Mutating a minibinder against a Bacillales hydrogenase maturation protease

Target sequence: MHITVLGLGNTLFSDEGVGMHVLPLLEEALRAAYGKRADLTVEVIEGGTDGLRLIVPVEDAENLIVVDAVEARKPPGTVLVIEGEENIPVYYGVRLSAHEIGLPEILFGAKIRGRLPKRVALVGVQPASLEVGLELTDTVRAKLPEVVEAVLGLVEKWVREELGEGTAERTEEDVRPPPEGWARGQR

Starting binder sequence: PVFPGIPEDDPRFIALLKYLRFIIRETPDLTDEQFDQLLDFIIKRHPEFEEFLREHGADIFKFMQ

Predicted complex (target, then binder):
Amino acid sequence: MHITVLGLGNTLFSDEGVGMHVLPLLEEALRAAYGKRADLTVEVIEGGTDGLRLIVPVEDAENLIVVDAVEARKPPGTVLVIEGEENIPVYYGVRLSAHEIGLPEILFGAKIRGRLPKRVALVGVQPASLEVGLELTDTVRAKLPEVVEAVLGLVEKWVREELGEGTAERTEEDVRPPPEGWARGQR
Amino acid sequence: PVFPGIPEDDPRFIALLKYLRFIIRETPDLTDEQFDQLLDFIIKRHPEFEEFLREHGADIFKFMQ
């Protein structure tokens, strides 16, 4: 089983870079949770703002998780999990870049071409600021652990669907559970 | 082929044409119906291109093959 985690965004515009800034944390967490499994590969890809170049990693993915800033009309820092290609375009329709060819168009093109991944999800973060800036706002930065947990939760869910119940090797010896307060922030 | 009425230097228009060219050239079995579905999706999301795509969509498909 192969799962691709694709980080998107522009690190020059504050929280628009969240999908890129979170990737080192995701790589560490995914390696810790799944790095020893022979039946599962989880690959992390930096997609940036590559537009049409995203066609290749999207169409080559068997199971795709995208991490990106979204416009959901929610409080800044809200983390959303959107499963299914058909549910994603609405979260890009109100962005500053809504008039550009991006992830919704690439996913629809992949569908028409018969190259849509078996599973597609978006882990989205509502930005606090899209101003010019190289760093996340404190609001969004504080939510990065929740983004990591959302991605791990999707991977766990998809592994169970594909490989069956015994795929969770999160024993108390090999996996540190999140703090109990963490579970209260999940969506 | 040139498509009159569209600014050639508009970055969104350039991105649209590059995307359509990629899909057409990399999908040799793409049907007219599938291409029309793609155009309808693009028009829904990018209404500023509706007039252009409705007028020239069939010619784009033929010229970019």

The target was a hydrogenase maturation protease from Bacillales incertae sedis. Its site combined nonpolar helical residues, including Leu52, Ile55, Pro104, Phe108 and Ile112, with the charged Glu105 and Arg113 and a loop bearing His99, Glu100 and Ile101. The 65-residue binder met this surface mainly through two helices and the loops following them. All structures and binding outcomes here were computational predictions, and none was measured experimentally.

Step 1. The mutation p.His46Ala, in the loop after the binder's second helix, left the ranking about the same. His46 had hydrogen-bonded to target Glu105, whereas alanine only grazed target Leu96. That bond appeared dispensable, and the starting design remained the running best.

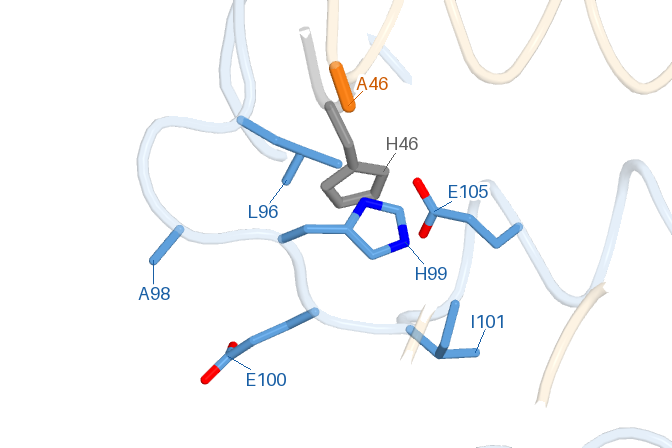
The p.His46Ala site, with the old side chain in gray, the new one in orange and target residues, including Leu96 and Glu105, in blue. These views use one predicted model apiece and draw its polar contacts as dashes; a bond that most other predictions lack is treated as absent in the text.

Step 2. In the second helix, p.Phe41Thr was computed to be highly unfavorable. The phenyl ring had rested against target Pro89, Pro104, Glu105 and Phe108, and with threonine the binder could not be placed reliably. A short, polar side chain probably could not cover so broad a patch.

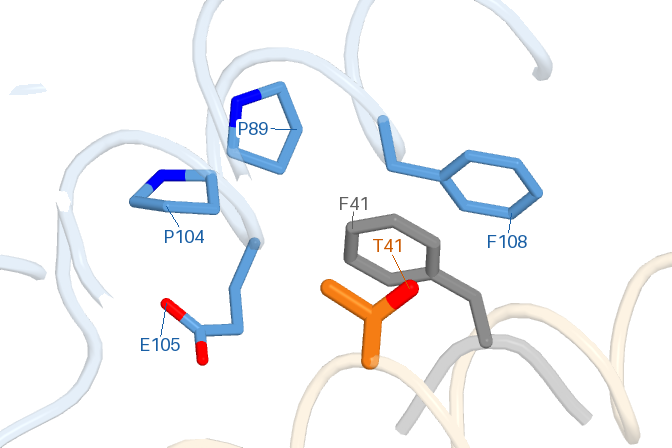
The p.Phe41Thr site with target Pro89, Pro104, Glu105 and Phe108.

Step 3. Between the binder's helices, p.Leu30Met was computed to be roughly neutral and was not kept. Leucine and methionine both just brushed target Ile112, consistent with an exchange of similar nonpolar side chains at the rim of the interface.

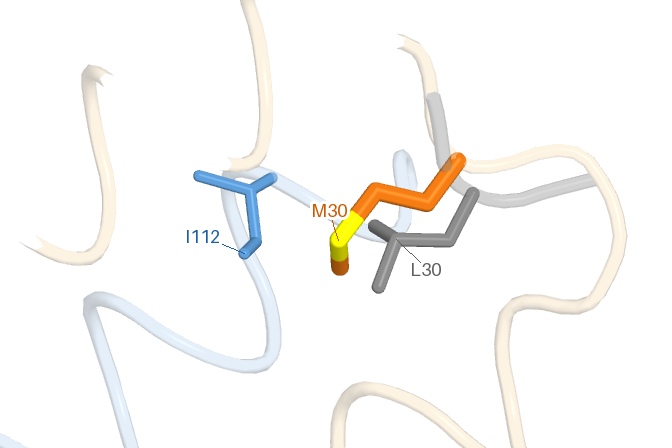
The p.Leu30Met site beside target Ile112.

Step 4. With p.Phe41Asp in the second helix, the design ranked far worse. No dependable bound arrangement emerged. Aspartate would put a negative charge near target Glu105, but since uncharged threonine had also fared badly, loss of the ring's packing was the simpler shared explanation.

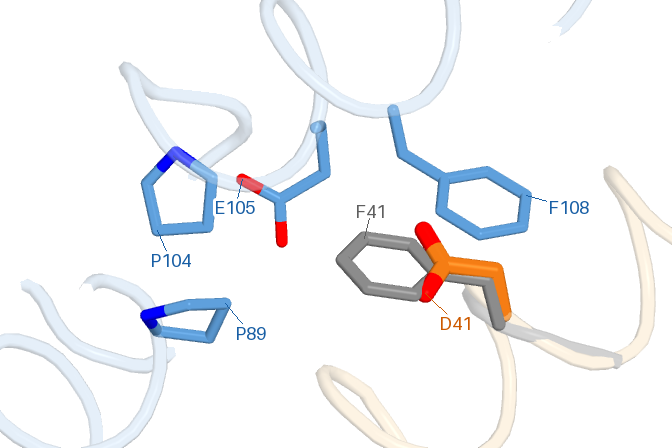
The p.Phe41Asp variant laid onto the earlier pose, with target Pro89, Pro104, Glu105 and Phe108.

Step 5. The loop mutation p.His46Tyr ranked better and became part of the running best. Like histidine, tyrosine hydrogen-bonded to target Glu105, but its larger ring also packed against that residue, which may explain the gain. Elsewhere, binder Tyr19 added a hydrogen bond to the backbone of target Gly109, while binder Leu38 lost its packing against target Ile112.

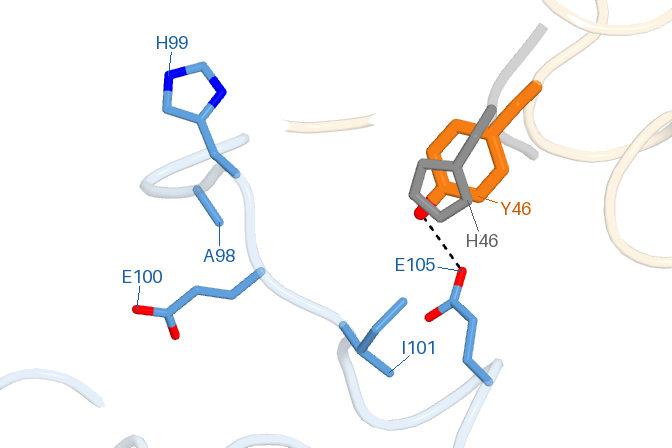
The p.His46Tyr site with target Glu105 and Ala98 through Ile101.

Step 6. Together, p.Tyr19His and p.Phe22Val in the first helix were expected to hurt greatly. Tyr19 had lain against target Leu52, Ile101 and Glu105 and bonded to the backbone of Glu105 and Gly109, while Phe22 had covered target Leu52 and Ile55. The variant had no trustworthy placement. Shrinking both aromatics probably removed too much packing, though their separate effects were unknown.

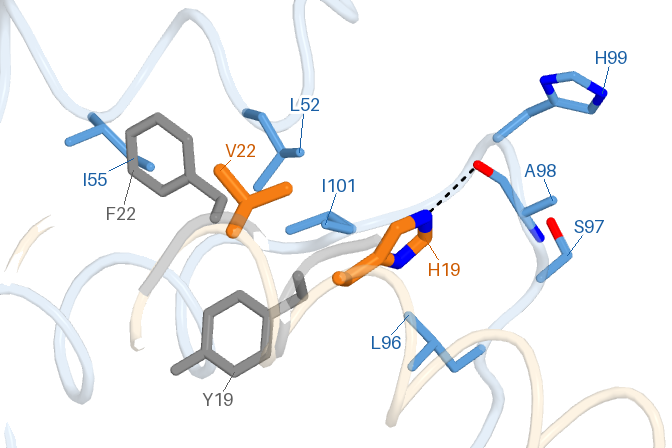
The p.Tyr19His and p.Phe22Val sites with target residues including Leu52, Ile55 and Ile101.

Step 7. The second-helix pair p.Phe41Ala and p.Arg45Lys ranked far worse than the running best. Arg45 had formed a salt bridge with target Glu105, bonded to the backbone of Pro89 and leaned on Pro104. The new complex was too uncertain to interpret. Lysine retains the charge but lacks arginine's flat, multiply bonding tip, although losing Phe41 could have sufficed to explain the drop.

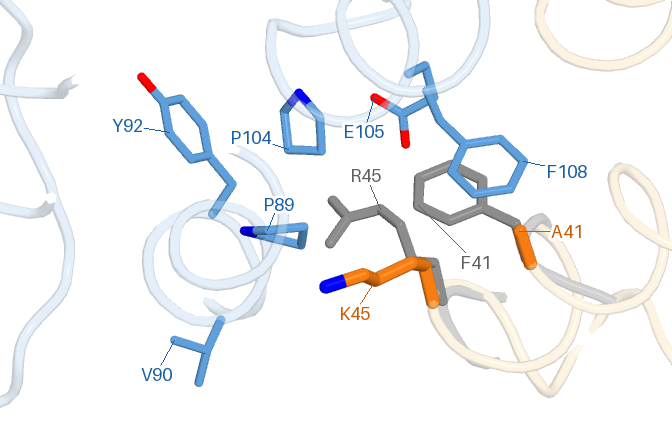
The p.Phe41Ala and p.Arg45Lys variant laid onto the earlier pose, with target residues including Pro89, Glu105 and Phe108.

Step 8. Combining p.Leu30Tyr in the connecting loop with p.Arg45Phe in the second helix was computed to be strongly unfavorable. The binder's position could not be predicted with confidence. Phenylalanine can supply neither arginine's salt bridge to target Glu105 nor its hydrogen bond to Pro89. That was a plausible cause, but the bulkier residue at binder position 30 may have contributed.

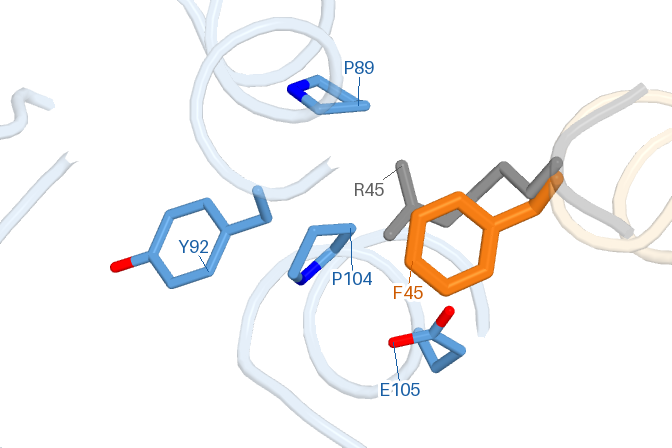
The p.Arg45Phe site, with the variant laid onto the earlier pose, near target Pro89, Tyr92, Pro104 and Glu105.

Step 9. On its own, p.Phe22Ile in the first helix ranked far worse. Phenylalanine had spanned target Leu52 and Ile55, but isoleucine reached only Ile55, and binder Pro11 also lost its contact with target His99. Being hydrophobic was apparently not enough here without the ring's reach and shape.

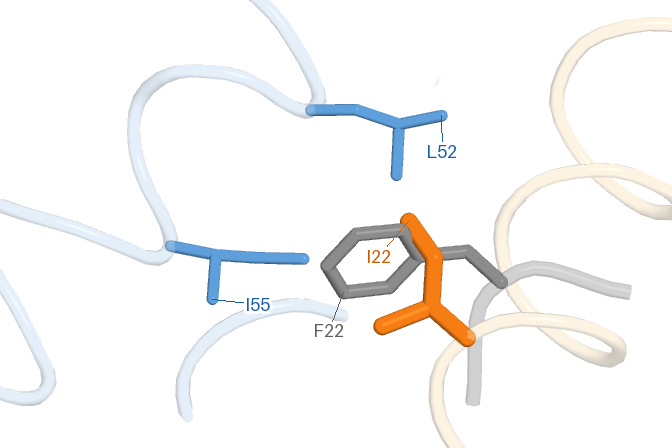
The p.Phe22Ile site with target Leu52 and Ile55.

Step 10. One mutation in each helix, p.Tyr19Leu with p.Phe41Leu, was expected to hurt severely. The two rings had flanked target Glu105, with Tyr19 also meeting Ile101 and Phe41 meeting Phe108. The leucines yielded no reliable complex. They preserved nonpolar character, so the loss of flat surfaces or of the tyrosine hydroxyl may have mattered.

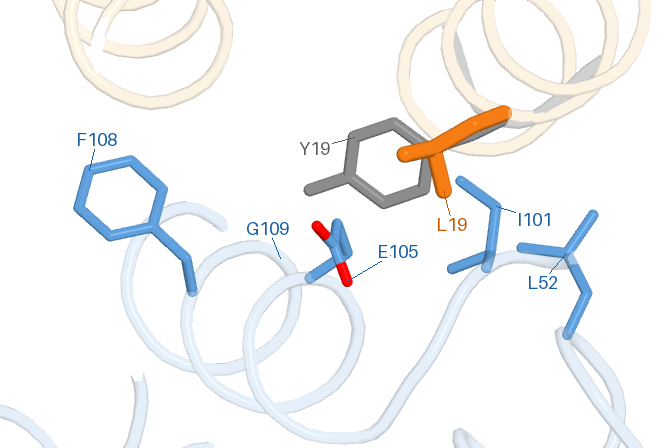
The p.Tyr19Leu site, with the variant laid onto the earlier pose, near target Leu52, Ile101, Glu105, Phe108 and Gly109.

Step 11. The design carrying p.Ala15Thr in the first helix and p.Leu30Ala in the connecting loop ranked far worse. Thr15 kept alanine's contact with target Glu100 and added Leu96 and Ile101, while Ala30 gave up a marginal touch on target Ile112. These contacts did not explain the drop. Threonine's modest helix propensity, or weaker packing within the binder, might have been responsible.

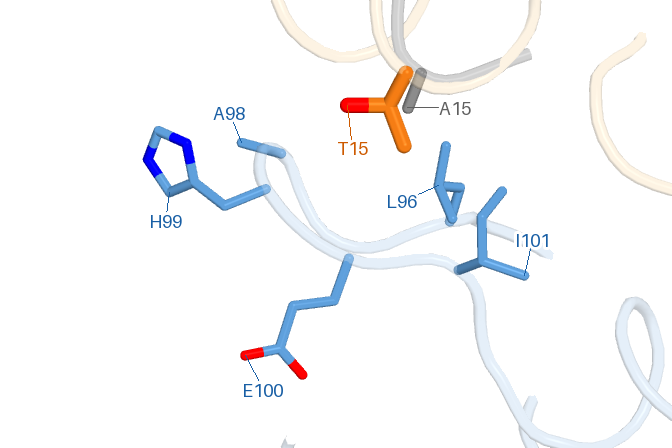
The p.Ala15Thr site with target residues including Leu96, Glu100 and Ile101.

Step 12. At the end of the first helix, p.Glu26Ile was computed to be favorable and joined Tyr46 in the running best. The backbone hydrogen bond to target Arg113 survived, and isoleucine added packing against that residue. Binder Leu38 regained target Ile112, though Tyr46 stopped packing against target Glu105. Arginine has a nonpolar stem as well as a charge, and glutamate had formed no salt bridge, so a hydrophobic neighbor may have used this spot better.

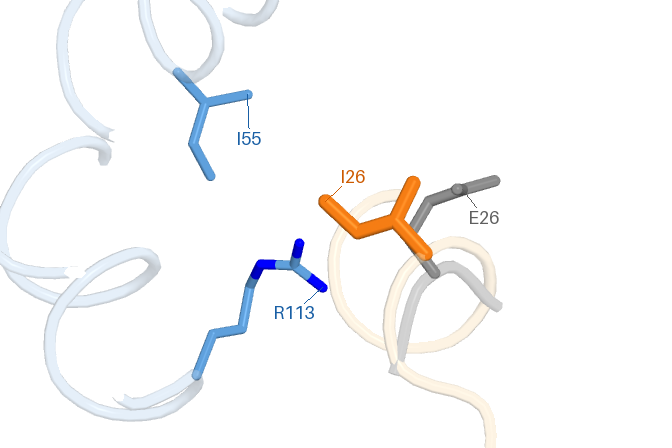
The p.Glu26Ile site with target Ile55 and Arg113.

Step 13. Pairing p.Tyr19Phe with the reversion p.Ile26Glu, both in the first helix, was expected to hurt. Phe19 lay against target Ile101, Glu105 and Gly109 but lacked tyrosine's backbone bonding and its Leu52 contact. Glu26 lost the packing against target Arg113, and target Ile112 lost its hydrogen bond from binder Gln34 and its packing with Leu38. Because the reversion undid an earlier gain, the cost of removing the hydroxyl remained uncertain.

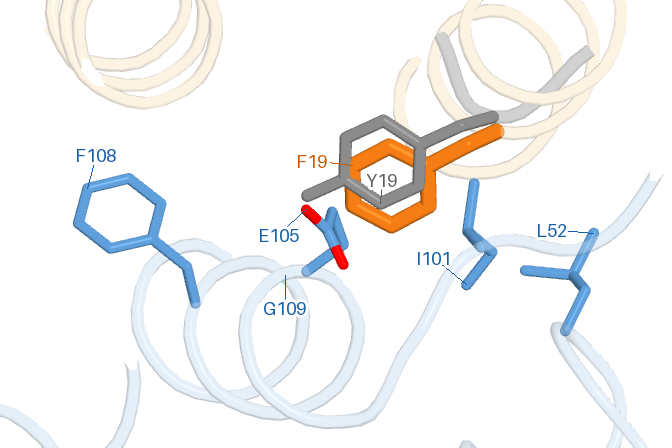
The p.Tyr19Phe site with target Leu52, Ile101, Glu105, Phe108 and Gly109.

Step 14. With p.Ile14Met and p.Ile24Val in the first helix, the design ranked better, and both were carried forward. Neither position made a persistent target contact before or after, although binder Lys18 now settled against target Leu52. An indirect adjustment of the helix was possible, but the contacts offered no firm explanation, and neither mutation could be credited alone.

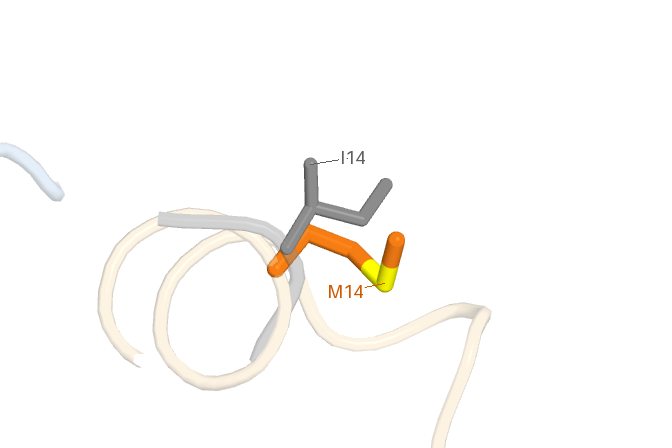
The p.Ile14Met site, with no target residue close enough to be drawn.

Step 15. Also in the first helix, p.Leu16Ala with p.Phe22His was computed to be unfavorable, leaving the running best unchanged. Ala16 lost a faint contact with target Ile101, and His22 retained target Leu52 but not Ile55. As in step 9, covering only half of that nonpolar pair may have been costly, though the alanine could have shared the blame.

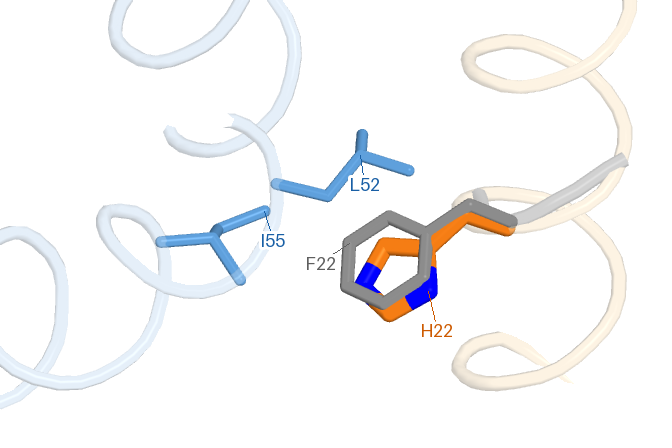
The p.Phe22His site with target Leu52 and Ile55.

The overall best design came from step 14 and carried p.Ile14Met, p.Ile24Val, p.Glu26Ile and p.His46Tyr. It ranked far better than the start, and its interface was predicted with confidence.

Final binder sequence: PVFPGIPEDDPRFMALLKYLRFIVRITPDLTDEQFDQLLDFIIKRYPEFEEFLREHGADIFKFMQ

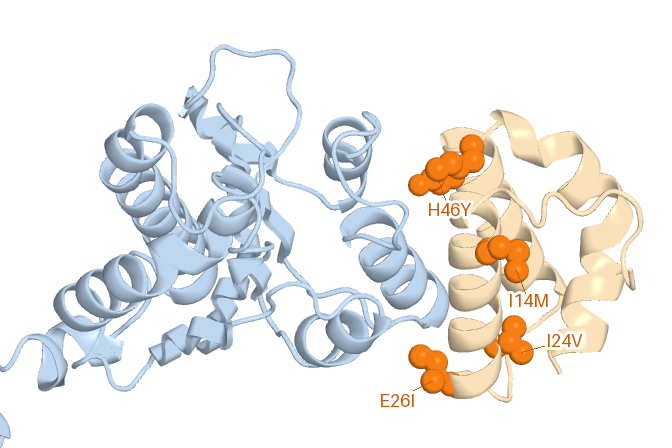
The whole final complex, with the target in pale blue, the binder in pale orange and side chains that differ from the start as orange spheres.

Against this target, the predictions favored an aromatic core on the binder. Phe22 spanned target Leu52 and Ile55, and Phe41 covered target Pro104, Glu105 and Phe108, with single mutations supporting both choices. Binder Tyr19 combined packing with hydrogen bonds to the target backbone, and Arg45 paired with target Glu105 while bonding to the backbone of Pro89 and Tyr92. Both looked worth keeping, although they were only changed alongside other residues.

Around that core, the predictions favored a nonpolar isoleucine at binder position 26 against target Arg113, while binder Gln34, Gln37 and Leu38 surrounded target Ile112. Tyr46 and the Met14 and Val24 pair were also preferred, though none was among the final direct contacts. The changes to avoid were small polar or acidic residues at position 41, side chains at position 22 that reached only one of its two partners, and Thr15 combined with Ala30.